The target is the bacterial 16S rRNA (guanine(966)-N(2))-methyltransferase RsmD.

Target sequence: MRIIAGELRGRRLHRLEGKQTRPTSDRLRETIFNILSFRTRQAVVLDLFAGTGAMAIEALSRGAESAVLVDDSAQAISLIIQNIRAFSLEKKTRVQKWDIAQNLNFLRHDRPLFNLVFMDPPYNRNMIGPTLHHLLQSASLAAQACIVVEHSVLEPICFDHPEFELYDQRTYGKTKVSFLSFNPSWPLGHDQA

Starting nanobody, numbered sequentially: EVQLVESGGGLVQPGGSLRLSCAASGFFFSHSSLSWVRQAPGKGLEWIGRIFSNGKAKYNPSLESLVTISRDNSKNTLYLQMNSLRAEDTATYYCARAKPGVPPSSWESFYWGQGTTVTVSS

Co-folded model of the target and the binder:
């Protein structure tokens, strides 16, 4: 697993050996970031279920301003810290061990607001809807934030939060990637002549 | 390719009612919000309201009592019900969809239909 583009291109990540991790392939990561295009520039990134940190680190390599990386596994947190040190990203990152399934309340006063979110929850655990709910309750998302959800083809994207809109979806074997937009409100009555 | 096609416009008497339709294709209709916008002759664009994927709507406060926005996700169709129509409601009516990931701070940030014209006259 390696960083595909940007300032850290070609650098290798530390990863869990012989473990139950499901690494995002280099091809899948490349496709995700091609679809994101310029949204990574100066982005304020939130990486939920961060694992190795590959998604946040790729975004930082491509010009993201900062990243918060969250995982509930002590093993994942140790690996994330190791990778951040290896790439000298300490000044642009914050690593948080947190049980995402309970809430995201630790983000309530985070500033600046996040405009790019990665979510790669454990497959088939019904975690997508609750995590989106926690994001809304945290009040930590900027308007027009993009949420990238990696999920099983067996677990269709379904959510009861109309503030999130699905605008792209791609399938790679047994994996889907869904691109959501956070659109809570917009201006009224503008003269646009 | 995003396509929005409005219909149902025409001549209506003052005090009358009219329902406009917008047929949509080329995007995830059931997971998207959509808007109605109008432009009276010689005037700027006026936002009417936005309907979310779950069928809830937010309206321009000045029009809230006069209009109802609804949707039929099974037909990929957006509706605008207008009541108690007045001469000043004469306009071209458009359905619009914000471009994904672009702040809807200007009308260039939207996909537009061709519009349907409503004339309120005796």
């Amino acid at each position: 697993m390696r960083i595909i583009a940007g300032e850290l291109r070609g650098r290798r990540l530390h990863r869990l050996e012989g473990k139950q991790t499901r690494p995002t392939s280099d091809r899948l990561r490349e496709t995700i970031f091609n679809i994101l295009s310029f949204r990574t520039r100066q982005a304020v990134v939130l990486d939920l279920f961060a694992g190795t940190g590959a998604m946040a680190i790729e975004a930082l390599s491509r010009g993201a301003e900062s990243a918060v990386l969250v995982d509930d596994s002590a093993q994942a947190i140790s690996l994330i810290i190791q990778n951040i040190r290896a790439f000298s990203l300490e000044k642009k990152t914050r690593v948080q061990k947190w049980d995402i399934a309970q809430n995201l309340n630790f983000l309530r006063h985070d500033r600046p607001l996040f405009n790019l979110v990665f979510m790669d929850p454990p497959y088939n655990r019904n975690m997508i809807g609750p995590t989106l709910h926690h994001l809304l309750q945290s009040a930590s998302l900027a308007a027009q934030a993009c949420i990238v959800v990696e999920h099983s083809v067996l677990e269709p994207i379904c959510f009861d939060h109309p503030e999130f809109e699905l605008y792209d979806q791609r399938t790679y074997g047994k994996t889907k990637v869904s691109f959501l937009s956070f659109n809570p409100s917009w201006p009224l009555g503008h003269d646009q002549a | 390719e995003v396509q929005l096609v409005e219909s149902g416009g025409g001549l209506v008497q003052p005090g009358g009612s009219l329902r406009l339709s917008c047929a949509a294709s080329g995007f995830f209709f059931s997971h998207s919000s959509l808007s109605w916008v109008r432009q009276a002759p010689g005037k700027g664009l006026e936002w009417i309201g936005r309907i979310f994927s779950n069928g809830k709507a937010k309206y321009n406060p000045s029009l809230e009592s006069l209009v109802t926005i609804s949707r039929d996700n099974s037909k990929n169709t957006l509706y605008l019900q207008m009541n108690s129509l007045r001469a000043e409601d004469t306009a071209t009516y458009y359905c619009a969809r914000a471009k994904p990931g672009v702040p809807p701070s200007s009308w260039e940030s939207f996909y537009w239909g061709q519009g349907t014209t409503v004339t309120v006259s005796s």

Every structure and binding effect here was computed rather than measured.

Round 1 tried R50->L in the binder's CDR2. R50 formed a salt bridge with target E165, hydrogen bonded to the target backbone at N183, and lay against N183 and W186. The way I see the prediction, this was a large loss for binding. The variant could not be placed reliably, plausibly because leucine offers neither charge nor side-chain hydrogen bonds. The starting design remained the baseline.

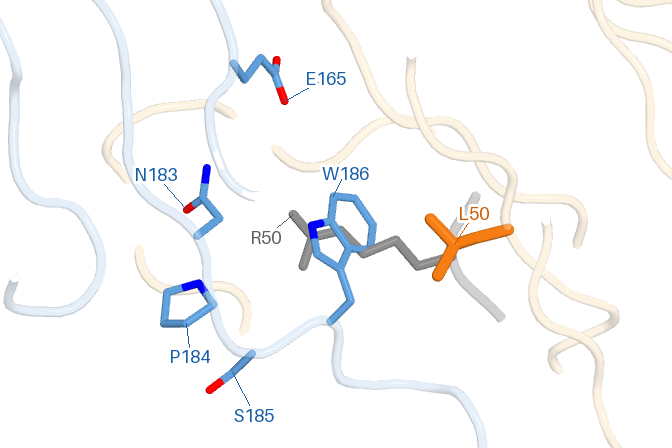
R50->L near target E165, N183 and W186, with the old side chain gray, the new one orange and target residues blue. Each close-up shows one of several predicted models, with close polar atoms joined by dashes; the text follows the consensus of the predictions, so the two can differ.

Round 2 put R50->Y at the same spot, facing target E165, N183 and W186. Carrying it, the binder was impaired in predicted binding relative to the baseline. No trustworthy pose emerged. The penalty was milder than with leucine, perhaps because tyrosine keeps some reach and a polar tip.

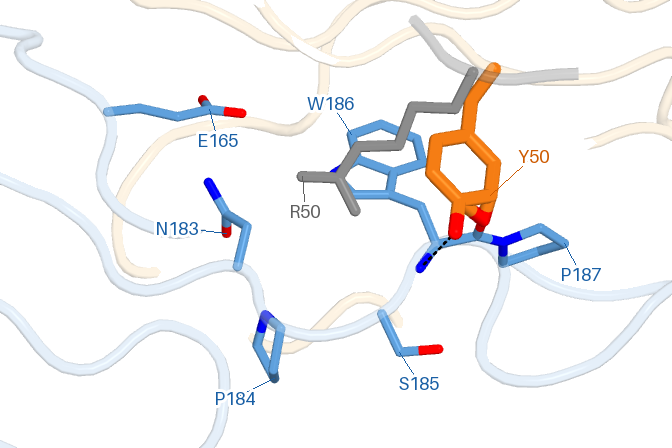
R50->Y beside target E165 and N183 through P187.

Round 3 made S106->R in CDR3, where the serine had no lasting contact with the target. Modelled engagement persisted essentially unchanged, and the mutation was not kept. Arginine found no stable partner either, which suggests the position contributed little.

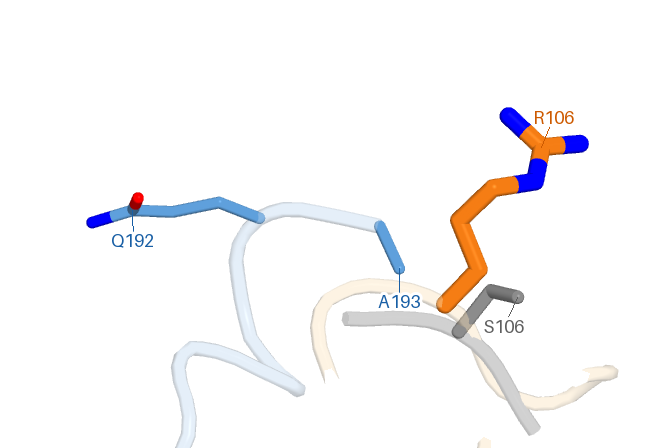
S106->R with target Q192 and A193.

Round 4 tested F28->L in CDR1, whose ring rested on target L166, Y167 and D168. With leucine there, the binder was predicted to bind far worse than the baseline. Its placement became uncertain. Both residues are hydrophobic, so I suspect this strand needs the broad, flat face of a ring.

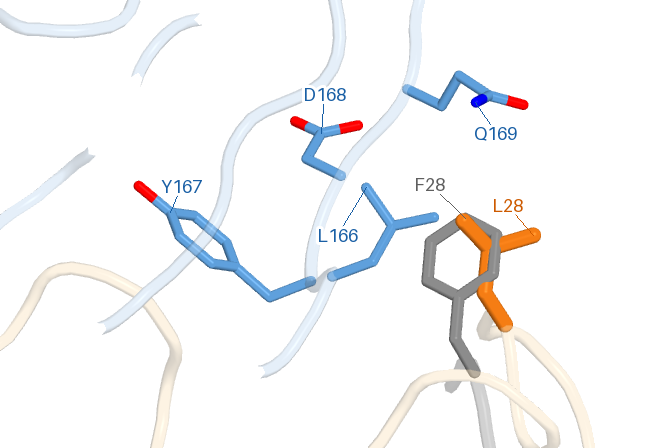
F28->L along target L166 through Q169.

Round 5 was R50->A, trimming the side chain that reached target E165, N183 and W186 to a methyl group. If this mutation were made, binding would be expected to suffer severely. There was no dependable pose, consistent with alanine supplying neither arginine's polar interactions nor its packing surface.

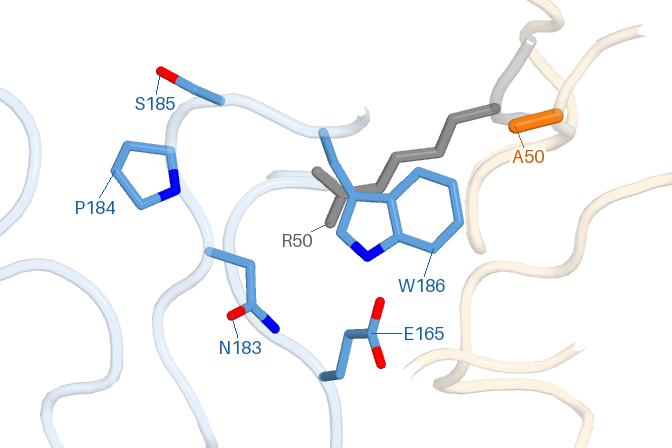
R50->A near target E165, N183 and W186.

Round 6 introduced N54->I in CDR2, where asparagine leaned on target P162. Set against the baseline, the variant's computed binding was far inferior. It had no clear binding geometry, so I can only guess that a branched, nonpolar residue suited this turn poorly.

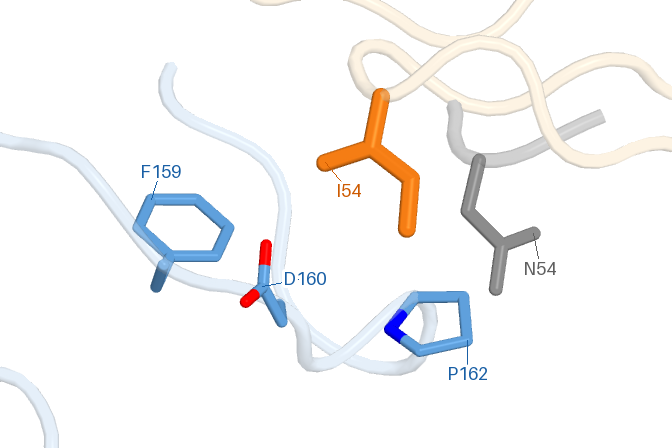
N54->I with target F159, D160 and P162.

Round 7 tried G101->Y in CDR3, where glycine only grazed target R39, Q144 and S181. As I read the prediction, this was a gain for binding, and it became the baseline. The tyrosine settled against target R39, C146, L180 and S181 and hydrogen bonded to the backbone of F179 and L180. Its ring probably filled vacant space while its hydroxyl anchored it to the strand.

Elsewhere, binder R97 picked up target L166 and Y167, and binder F28 reached target Q169. Binder R50 and P104 lost their packing against target N183 and Q144, respectively.

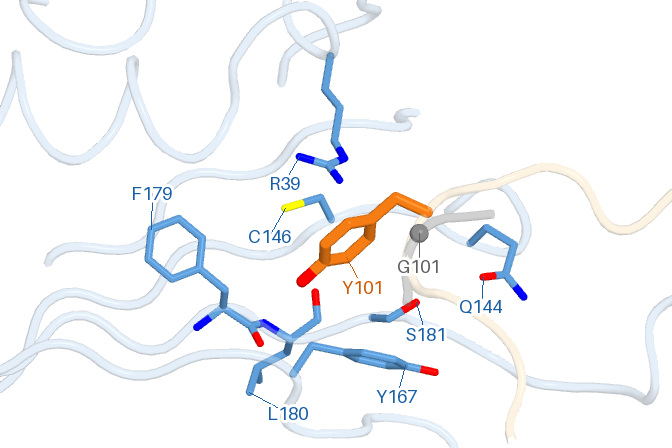
G101->Y among target R39, C146, F179, L180 and S181.

Round 8 made N54->M at the binder position touching target P162. Relative to the new baseline, the binder carrying it was heavily impaired in predicted binding. Its pose was unresolved. Since flexible methionine fared as badly as isoleucine, branching alone is an unlikely explanation. Asparagine's small size, polarity or backbone preferences may be what mattered.

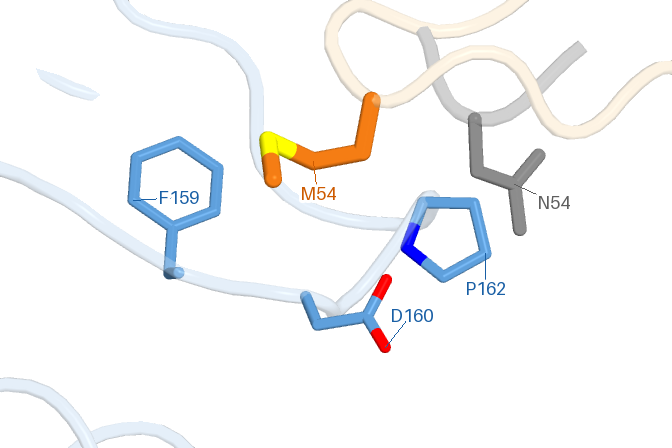
N54->M with target F159, D160 and P162.

Round 9 tested S33->R in CDR1, where serine hydrogen bonded to target E165 through both backbone and side chain. Modelled engagement of the target waned sharply. R33 formed a salt bridge with target E165, bonded to the backbone of P162 and N183, and touched W186. However, binder R50 lost its own bonds to E165 and N183, and binder W47 left target H190. The new arginine apparently displaced a better-placed one, so its contacts came at a net cost.

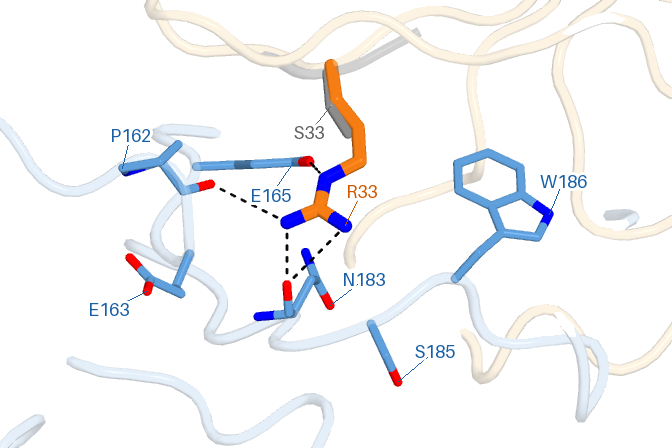
S33->R among target P162, E165, N183 and W186.

Round 10 was Y101->R, replacing the binder ring that lay against target R39, C146, L180 and S181. Carrying it, the binder was expected to bind much worse than the baseline. No convincing complex was found. Arginine probably fitted the ring's space poorly, and it may have been repelled by target R39.

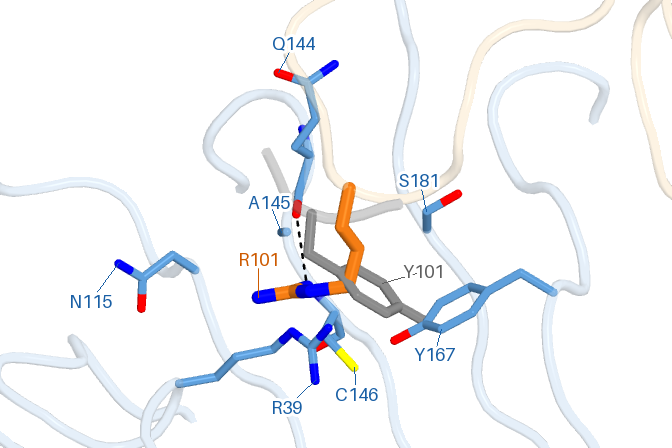
Y101->R with target R39, Q144, C146 and S181.

Round 11 tried S35->F in CDR1, where serine just brushed target W186. If this change were made, the prediction was that binding would be about untouched. Phenylalanine did make fuller contact with W186, but without evident benefit, and it was not carried forward.

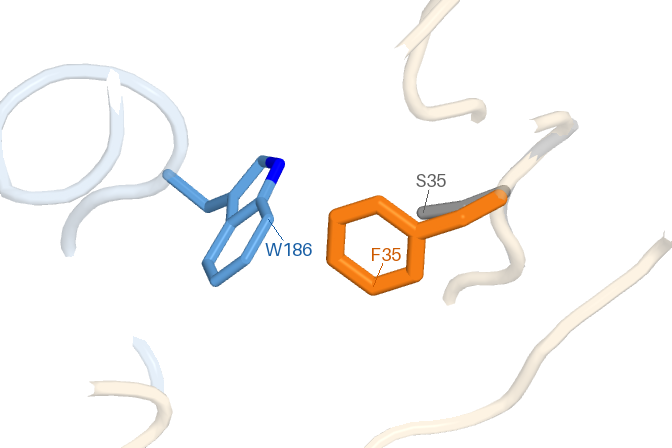
S35->F beside target W186.

Round 12 made R50->K, exchanging the binder arginine that held target E165, N183 and W186 for another positive residue. Compared with the baseline, its computed binding was greatly inferior. Lysine only skimmed target E165, N183 and S185. Charge alone therefore seems insufficient: arginine's flat guanidinium group can bond to several partners while lying against a ring, which none of the replacements could fully imitate.

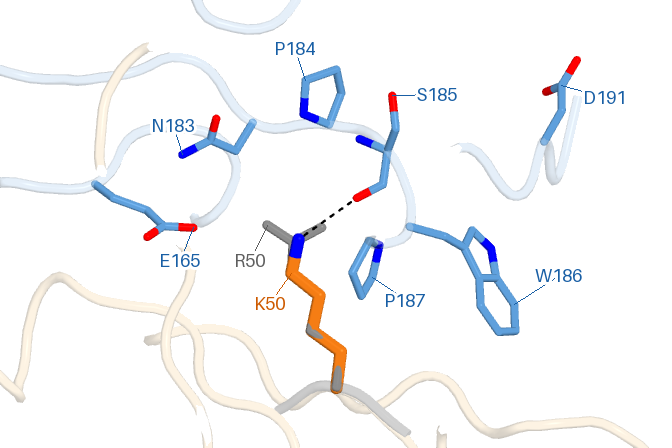
R50->K near target E165, N183, S185 and W186.

Round 13 introduced R97->I in CDR3. This arginine hydrogen bonded to the target backbone at L166 and rested against Y167. To my eye, the predicted result was a major loss for binding. The variant had no reliable pose of its own, likely because isoleucine is too short for that reach and its side chain cannot donate a hydrogen bond.

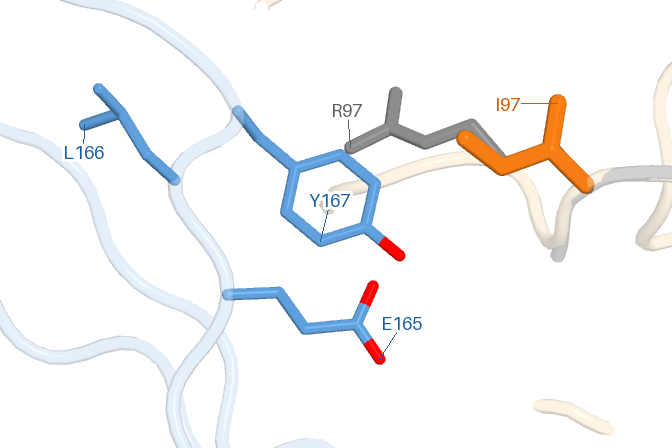
R97->I laid onto the earlier design's pose, with target E165, L166 and Y167.

Round 14 tested S105->D in CDR3, at a serine in faint contact with target L188. Carrying it, the binder was improved in predicted binding over the baseline, and D105 was kept alongside Y101. The aspartate merely grazed target P187 and L188, so the contacts do not explain the gain.

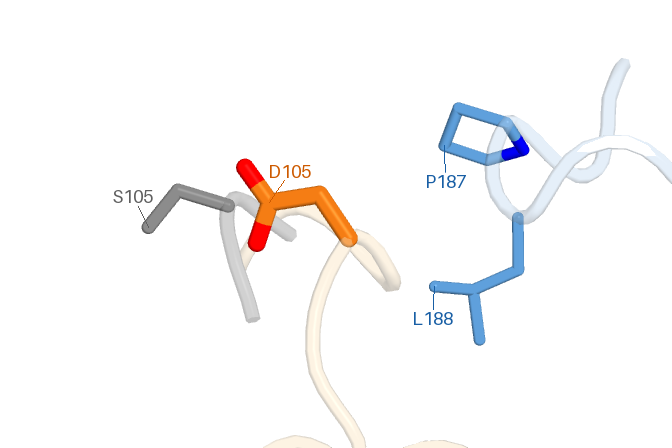
S105->D beside target P187 and L188.

Round 15 revisited S35->F with D105 now present, the binder serine still lightly touching target W186. This time modelled engagement waned, and serine stayed. F35 pressed on target W186 and P187, and binder P104 and F110 gained contacts along that loop. Meanwhile, binder R50 lost a salt bridge to target D191, binder K58 left D191 too, and binder F28 left target Q169. The extra bulk may have shifted the interface, and on neither background did it help.

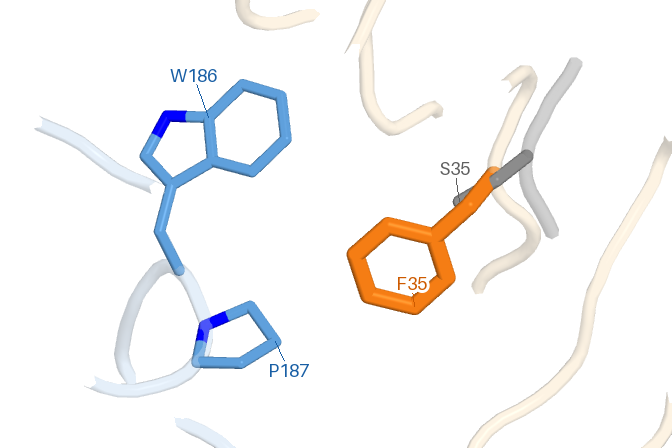
S35->F with target W186 and P187.

Round 16 made P104->L in CDR3, where proline sat against target P187. With this mutation, the binder was predicted to bind better than the baseline, and it was carried forward. Leucine contacted target Q144 and W186. Binder R50 gained a hydrogen bond to the target backbone at P184, while binder R97 traded its bond to target L166 for one to Y167 and a salt bridge with E165. Better hydrophobic coverage of W186 could be the reason, as could freeing the loop from proline's constraint.

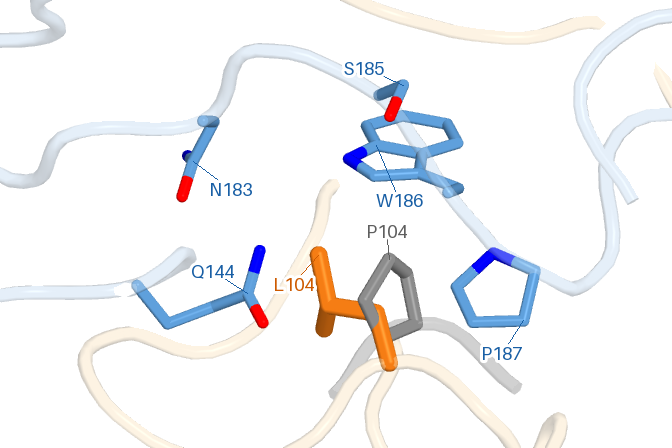
P104->L among target Q144, W186 and P187.

Round 17 tried A98->E in CDR3, where alanine's backbone hydrogen bonded to target Y167. Were this mutation made, binding would be expected to be badly compromised, so the baseline stood. The glutamate landed near the like charge of target E165. Binder L104 lost target W186, and binder R50 and R97 lost their hydrogen bonds to target P184 and Y167. Repulsion and crowding probably outweighed the new contacts made by binder W47 and Y101.

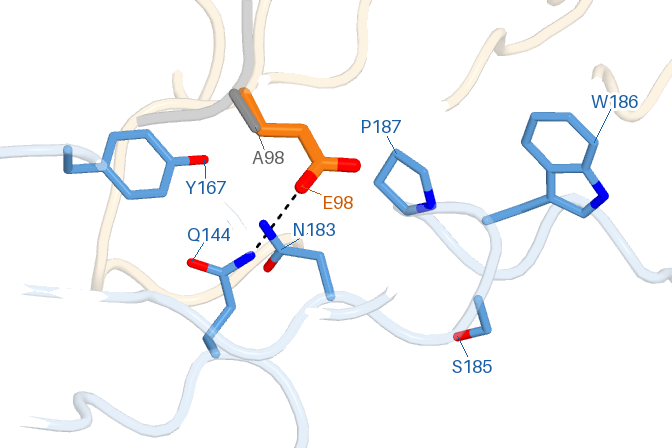
A98->E near target Q144, Y167, N183 and W186.

The best design combined G101->Y, S105->D and P104->L, and was predicted to bind far better than the starting nanobody, in a confidently modelled pose.

Final sequence: EVQLVESGGGLVQPGGSLRLSCAASGFFFSHSSLSWVRQAPGKGLEWIGRIFSNGKAKYNPSLESLVTISRDNSKNTLYLQMNSLRAEDTATYYCARAKPYVPLDSWESFYWGQGTTVTVSS

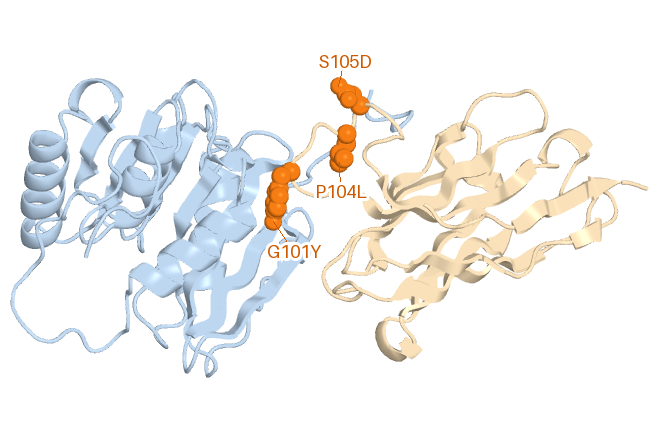
The whole final complex, with the target pale blue, the binder pale orange and the changed side chains as orange spheres.

For this target, the predictions favor a binder that grips the E165 to Q169 strand and covers W186. On the binder, that means arginine specifically at 50, supported around target E165 by R97 and a small S33, with an aromatic F28 further along the strand. They also favor tyrosine at 101 to reach the target backbone at F179 and L180, leucine at 104 against target Q144 and W186, and asparagine at 54 beside target P162. Aspartate is preferred at binder position 105, for unclear reasons.

The same predictions argue against a competing arginine at binder position 33, an acid at 98 near target E165, arginine at 101 near target R39, and larger hydrophobic residues at 54. Phenylalanine at 35 and arginine at 106 offered no predicted advantage, and even conservative swaps such as R50->K and F28->L were costly in the models.